How does a protein grip a surface that mixes charges with small greasy patches? Charged groups need partners to make up for the water they lose, while hydrocarbon needs a close fit. That is the problem posed by our target, a WYL domain-containing protein from Sphingomonadales. Every structure and effect here comes from computation, with nothing measured.

Here is the target: MLFENDNGAETALREGIARKRCVSAVYNKRTVIVAPHQMFERHGDLFVRGVTVEIDGQKPREAKMGTFKLAGLKDVEITRKLFRPQADLLAAAEPHAADNVLTAVS

And here is the starting binder, a nanobody: QVQLVESGGGSAQPGGSLRLSCAVSGSIFSIYSMGWFRQAPGKQRELVARINSIIGTINYADSVKGRFTISRDNGWNTVYLQSNSLKPEDSAVYYCNVRGWGGDSEPIRKYWGQGTQVTVSS

Predicted starting complex, target first:
């Protein structure tokens, strides 16, 4: 299994989950700041569940748990911004039977 | 007011070297990223090299791996790009980039230098 060399996204997201620090990325040509909660694998692809806290400098109206395919994230970096895990939002996220959880906030 | 001042650009022969520097001054929020981007005429700005200050990871563009080395001083006041084995394809304006956390409730901020020209003769 080769996780390294995917532009560093997996390393930054794993560290963000472990340290409870937000991660900066480019997604759909917009800069997002995400609080990463859980990383999982599904059919050979890596995904992260996280709460978006900024989109192009703007705070979303509501906190929502989103799912991001790592291959769709560019320019991924861990930041200094801490977050508190939103366990209720993570618990409400519907698991897929094929999901293999690799790490999550604790 | 944050200011980024690049230096070290100029002309080189193929196979030559240049060392770019970027001095960061002013009121600085929590920096998490320092790096270099470049833009050649008619092309989009592209990442050259970047250091994450939180976990120390370094990313290089595939086109410069093994030839360029990014580094910084201990205080994170200066970032360097040692550019070896230069090729005509490396000719571009090189921009310093710094990214920082703006504090509670403030957005992530991105700072750019004015750019320094690197020209590698063919």
């Amino acid at each position: 299994m080769l996780f390294e060399n995917d532009n560093g996204a997996e390393t930054a997201l794993r560290e963000g989950i472990a340290r409870k620090r937000c991660v900066s990325a480019v997604y759909n040509k917009r800069t997002v700041i995400v609080a990463p909660h859980q990383m999982f694998e599904r059919h050979g692809d890596l995904f992260v569940r996280g709460v978006t806290v900024e989109i192009d400098g703007q705070k979303p109206r509501e906190a929502k748990m989103g799912t991001f395919k790592l291959a769709g994230l560019k320019d991924v970096e861990i930041t200094r911004k801490l977050f508190r895990p939103q366990a209720d939002l993570l618990a409400a996220a519907e698991p897929h039977a094929a999901d293999n959880v690799l790490t999550a906030v604790s | 007011q944050v200011q980024l001042v690049e230096s070290g650009g100029g002309s080189a022969q193929p196979g030559g070297s240049l060392r770019l520097s970027c001095a960061v001054s002013g009121s600085i929020f929590s920096i998490y990223s320092m790096g270099w981007f470049r833009q050649a005429p008619g092309k989009q700005r592209e990442l050259v090299a970047r250091i994450n200050s939180i976990i120390g990871t370094i990313n290089y563009a595939d086109s410069v791996k093994g030839r360029f080395t990014i580094s910084r001083d201990n205080g994170w006041n200066t970032v360097y790009l040692q550019s070896n084995s230069l090729k005509p394809e490396d000719s571009a304006v090189y921009y310093c980039n710094v990214r920082g956390w703006g504090g509670d409730s403030e957005p992530i901020r991105k700072y750019w230098g004015q750019g320094t020209q690197v020209t590698v003769s063919s």

Numbering runs sequentially along each chain. Edits are always in the binder, and each variant is built on and compared with the best design so far.

## Variant 1: I55W

We begin in the binder's CDR2 loop, where I55 rests against the target's E15 and I78. If I55W is made, binding is likely to be far poorer. No reliable pose emerges. Tryptophan's rigid rings may be too bulky for this spot between helix and loop, and we keep isoleucine.

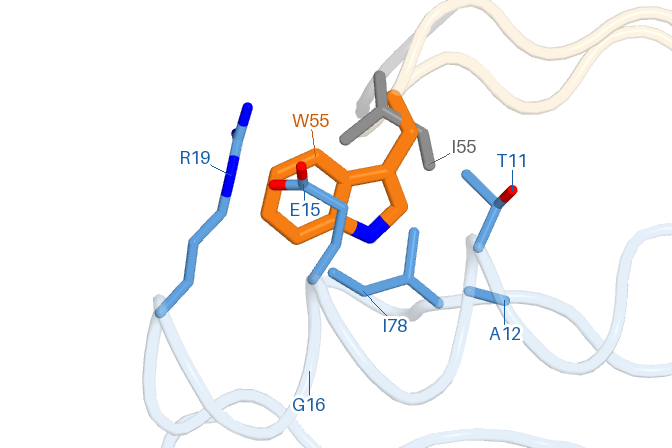
I55W laid onto the earlier pose near target E15 and I78, with the old side chain gray, the new one orange and target residues blue. The close-ups each come from a single predicted structure, whose polar contacts are dashed; the text follows the consensus of the predictions, so the two can differ.

## Variant 2: I54V

Let's talk about I54V. Also in CDR2, I54 lies against the target's I78, T79 and R80. The edit is predicted to help binding. Valine keeps those partners, and the binder's S53 gains backbone and side-chain hydrogen bonds to R80. Trimming a carbon perhaps lets the loop settle closer. We carry V54 forward.

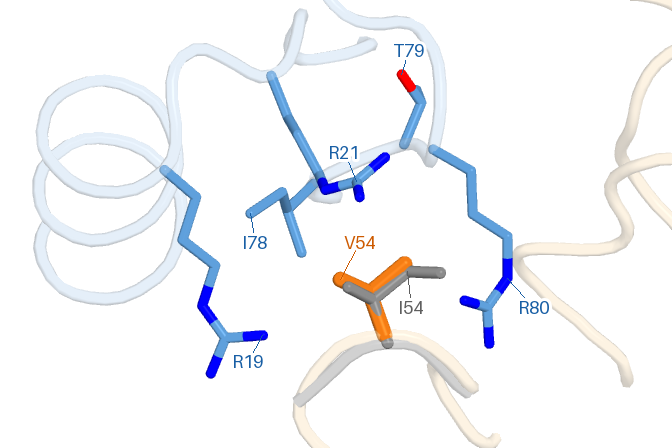
I54V beside target I78, T79 and R80.

## Variant 3: Y32K

In CDR1, Y32 lies across the target's S24, E77 and T79. For Y32K, predicted binding is much lower, and no convincing pose is found. Lysine might seem a natural partner for E77, but a flexible charged chain probably cannot replace the broad face of a ring. Tyrosine stays.

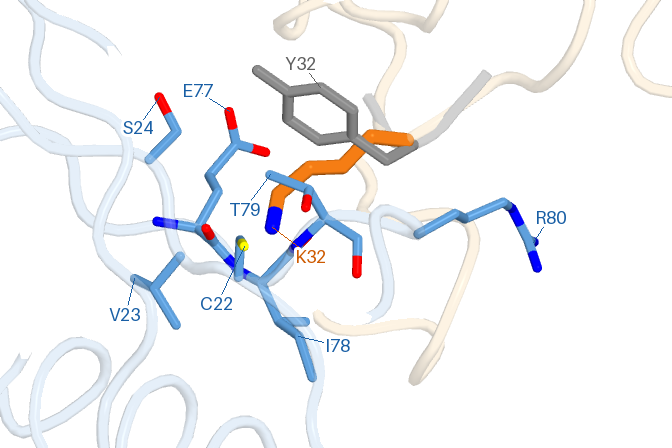
Y32K laid onto the earlier pose near target S24, E77 and T79.

## Variant 4: I108L

In CDR3, I108 touches the target's I33 and T79, and its backbone hydrogen-bonds to E54. Following I108L, modelled binding is enhanced. Leucine keeps the backbone bond but gives up the packing, while the binder's W101 gains contact with I33 and a hydrogen bond to E54. Moving the side-chain branch seems to make room for the tryptophan. L108 joins the best design so far.

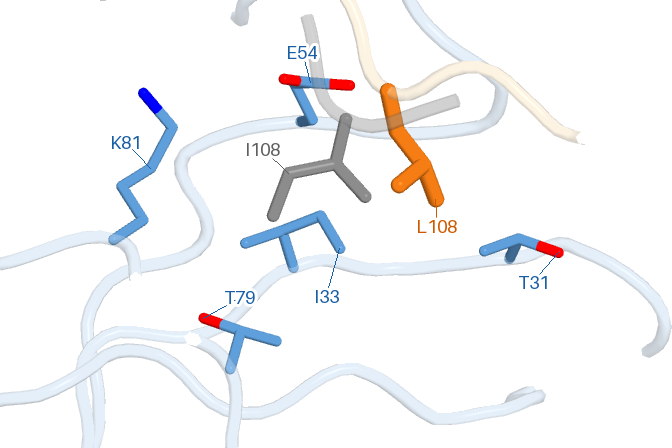
I108L near target I33, E54 and T79.

## Variant 5: Y32H, R50G, V54A

These edits come together. Y32 now hydrogen-bonds to the target's S24 as well as packing there, R50 in CDR2 forms salt bridges with target D75 and E77, and V54 sits on target I78 through R80. The predicted effect on binding is strongly negative. The binder adopts another pose, with H32 bonding to target E15, and G50 and A54 only grazing F3 and R19. Losing packing and charge pairing together may be too much, but we cannot blame one edit. None is kept.

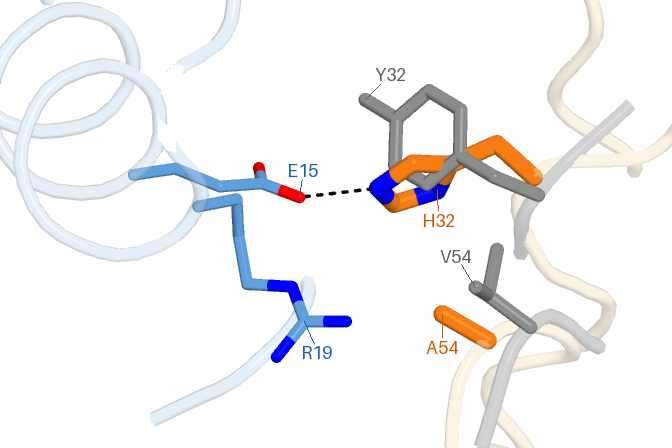
Y32H and V54A near target E15 and R19, with the old binder laid onto the new pose.

## Variant 6: I55L

We return to the binder's I55, against target E15 and I78. If I55L is made, binding is likely to be comparable. Leucine touches the same residues, suggesting that a medium-sized aliphatic chain suits this spot with either branching pattern. We stay with isoleucine.

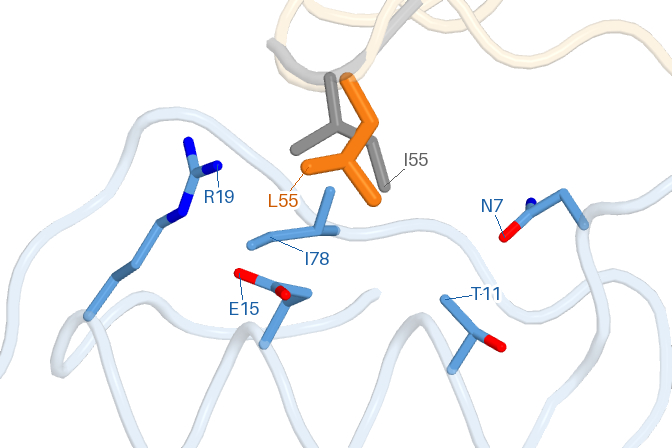
I55L beside target E15 and I78.

## Variant 7: I31T

Let's talk about I31T. In CDR1, I31 hydrogen-bonds to the target's R80 through its own backbone. The edit leaves predicted binding about the same. Threonine preserves that bond, as we might expect when the side chain takes no part in it. The edit is not kept.

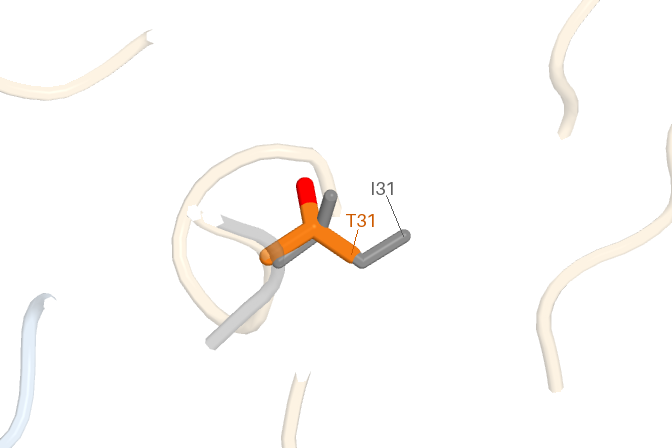
I31T, with no target residue close enough to be drawn.

## Variant 8: S105T

S105, in CDR3, only brushes the target's K59. For S105T, computed binding is steady. Threonine makes no lasting contact with the target, so its extra methyl group apparently has nothing to pack against. Serine remains.

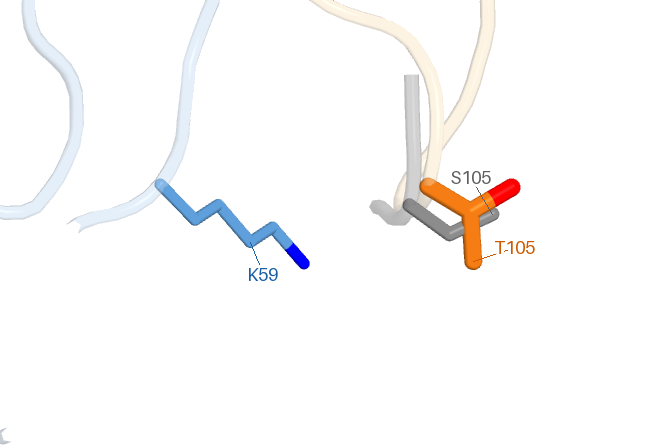
S105T near target K59.

## Variant 9: Y32T

The binder's Y32 hydrogen-bonds to target S24 and covers S24, E77 and T79. Following Y32T, predicted binding is reduced. Threonine still touches E77 and T79 but loses S24, presumably because it is too short. The binder's R99 picks up a hydrogen bond to S24, and L108 touches target I33, but these apparently do not compensate. We keep tyrosine.

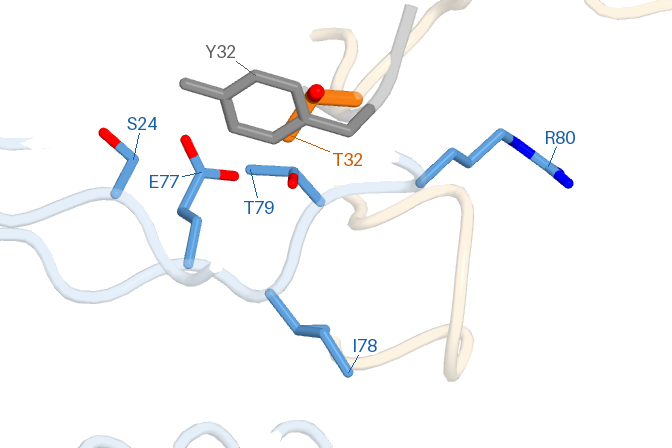
Y32T near target S24, E77 and T79.

## Variant 10: Y32R, S53T, D104M

Here the binder changes at Y32, on target S24, E77 and T79; at S53, hydrogen-bonded to target R80; and at D104 in CDR3, which skims target K59 and K81. The modelled effect on binding is strongly negative, with no dependable pose. Given the earlier results, losing tyrosine is a plausible cause, though this variant cannot isolate it. All three edits are dropped.

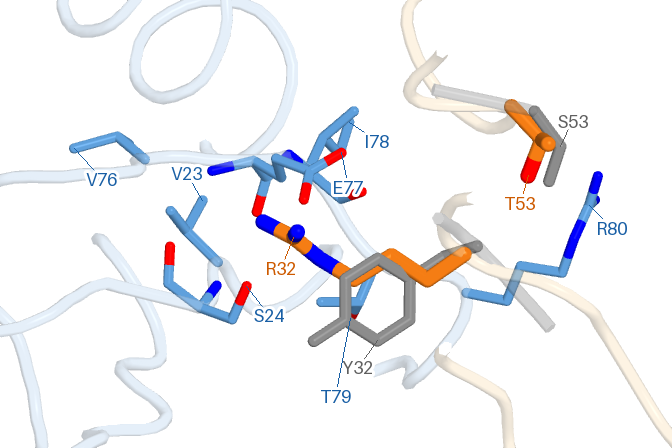
Y32R and S53T laid onto the earlier pose near target S24, E77 and R80.

## Variant 11: Y32L, S53T, I55R

This combination alters the binder's Y32 over target S24, E77 and T79, its S53 at target R80, and its I55 against target E15 and I78. If these edits are made, binding is likely to be far poorer. The binder finds no trustworthy placement. Removing the ring and putting a charge beside greasy I78 could each contribute. We carry none forward.

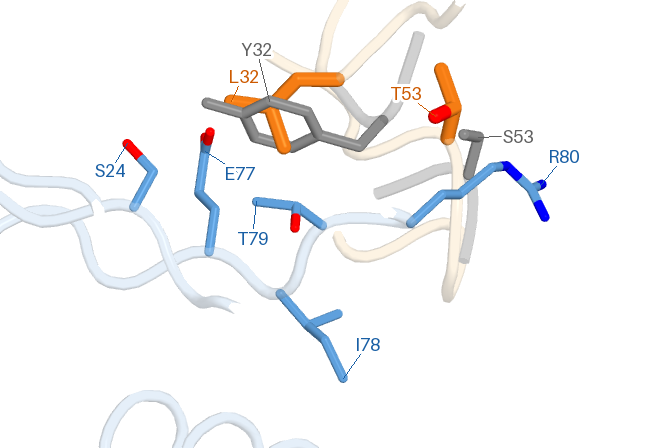
Y32L and S53T near target S24, E77 and R80.

## Variant 12: D104N

Let's talk about D104N. The binder's D104 makes only glancing contact with target K59 and K81. Removing its charge doesn't appreciably change predicted binding. Asparagine just brushes K81, which suggests that the aspartate was gaining little from those lysines. We leave D104 in place.

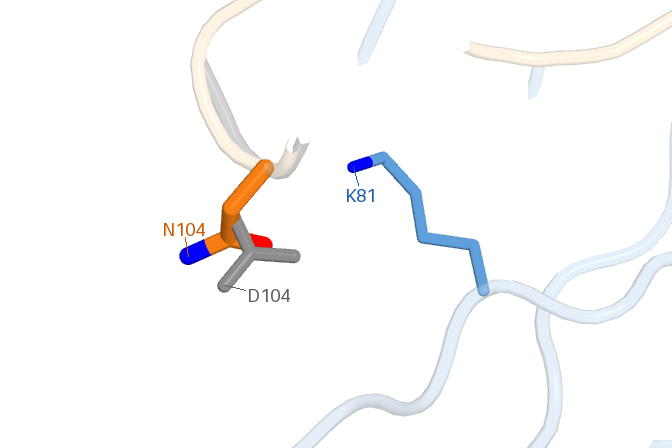
D104N near target K81.

## Variant 13: I31F, S53T, R99K

The binder's I31 and S53 both hydrogen-bond to target R80, while R99 in CDR3 forms a salt bridge with target E77. For I31F, S53T and R99K together, predicted binding is higher. F31 keeps the backbone bond, T53 keeps serine's bonds, and K99 keeps the salt bridge. The contacts therefore don't explain the gain, and no single edit can take credit. We do learn that T53 can be accommodated here. All three enter the best design so far.

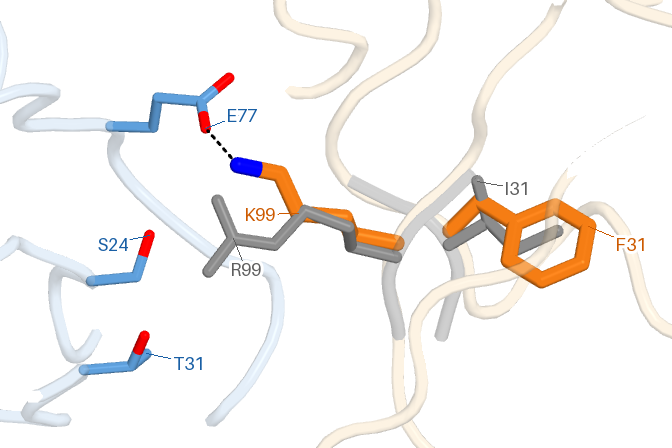
R99K and I31F, with target S24, T31 and E77.

## Variant 14: V54Q

The binder's V54 nestles against target I78, T79 and R80. Following V54Q, modelled binding is sharply reduced. The pose changes, and glutamine hydrogen-bonds to target R21 instead. A longer, polar side chain probably fits badly where compact hydrocarbon sits well. Valine stays.

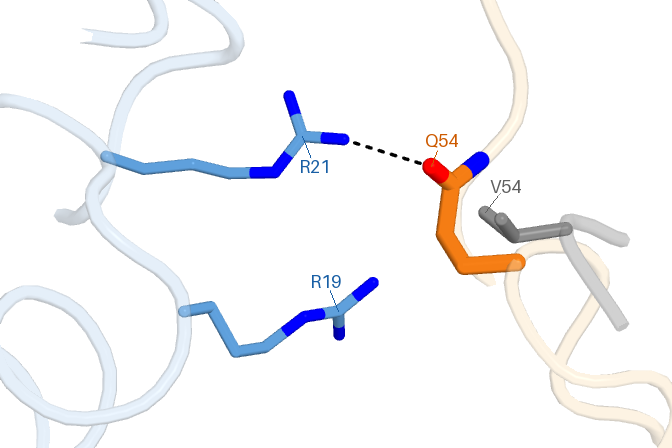
V54Q near target R19 and R21, with the old binder laid onto the new pose.

## Variant 15: Y32L

Now Y32L comes alone, replacing the tyrosine that hydrogen-bonds to target S24 and packs across S24, E77 and T79. Its predicted effect on binding is strongly negative. Leucine retains E77 and T79 but loses S24. Elsewhere, the binder's R50 stops packing against target D75, and W101 loses its contacts with target I33 and E54. Greasiness alone seems insufficient, and tyrosine may also help position the other loops. We keep it.

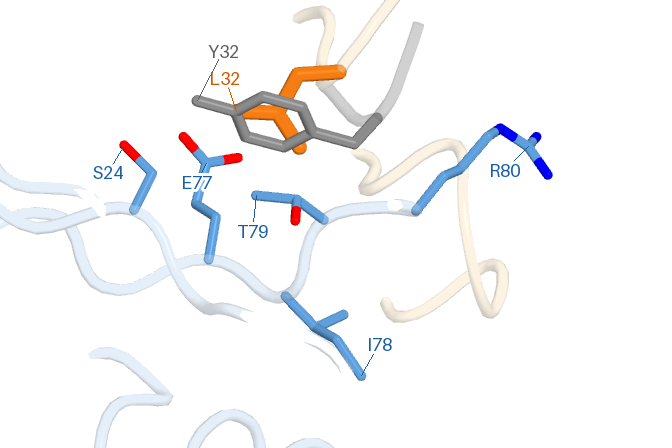
Y32L near target S24, E77 and T79.

## Variant 16: R50K

The binder's R50 lies against target D75 and E77, forming salt bridges with both. If R50K is made, binding is likely to be comparable. Lysine holds E77 and lets go of D75, so the D75 bridge appears dispensable in this setting. Arginine is retained.

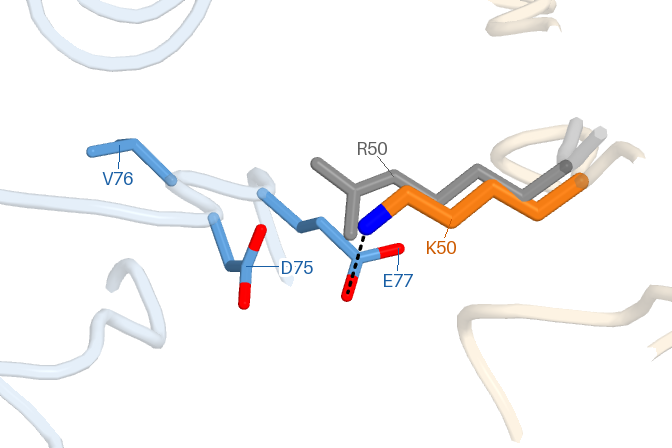
R50K near target D75 and E77.

## Variant 17: I55L

Let's talk about I55L in the updated binder, where I55 still touches target E15 and I78. Predicted binding is essentially unchanged. Leucine again keeps both partners, probably because it matches isoleucine in size and greasiness. I55 stays.

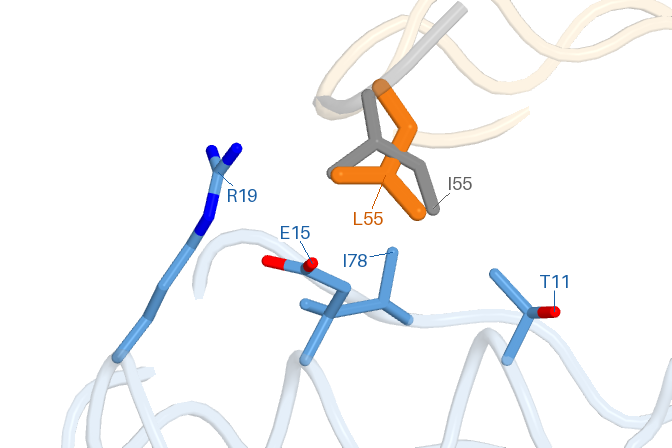
I55L near target E15, R19 and I78.

## Variant 18: I58L

In CDR2, I58 lightly brushes the target's L2 through N5. For I58L, computed binding is steady. Leucine has no persistent target contact, suggesting that this side chain contributes little to the interface. The edit is not kept.

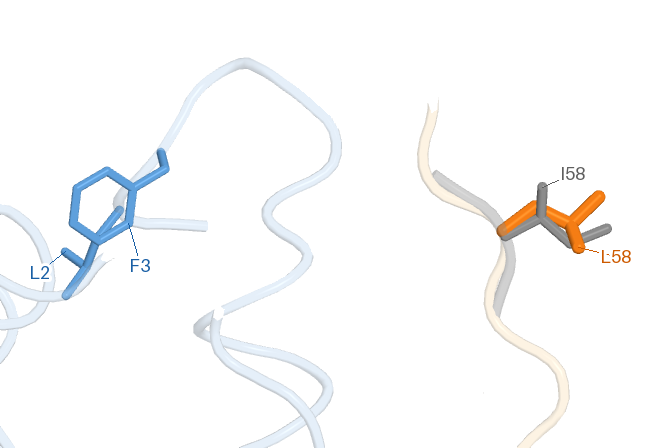
I58L near target L2 and F3.

## What this target wants

The best design overall is variant 13, carrying I31F, S53T, I54V, R99K and I108L. It has a confidently modelled interface and is predicted to bind far better than the starting nanobody.

Its sequence is: QVQLVESGGGSAQPGGSLRLSCAVSGSIFSFYSMGWFRQAPGKQRELVARINTVIGTINYADSVKGRFTISRDNGWNTVYLQSNSLKPEDSAVYYCNVKGWGGDSEPLRKYWGQGTQVTVSS

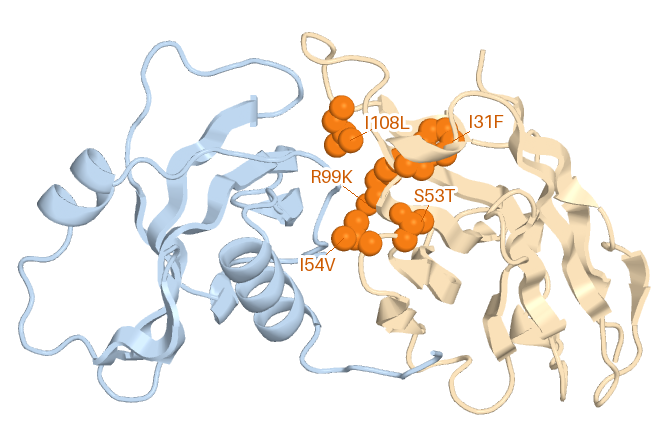
The final complex, with the target pale blue, the binder pale orange and side chains that differ from the start as orange spheres.

The predictions favor a binder built around the target's loop from D75 to K81. They favor tyrosine at binder position 32, covering target E77 and T79 while hydrogen-bonding to S24. Position 54 does best with compact valine, and position 55 accepts isoleucine or leucine against target I78.

Around that core, the favored design offers target E77 positive charges from positions 50 and 99, with either arginine or lysine, and a hydrogen bond from S33. Target R80 is held by a small hydroxyl-bearing residue at 53 and the backbone at 31. In CDR3, leucine at 108 is preferred, apparently because it lets W101 reach target I33 and E54.

The predictions argue against replacing Y32, putting a long polar chain at 54, or crowding 55 with a large ring. The conservative edits at peripheral positions 58, 104 and 105 offer little either way.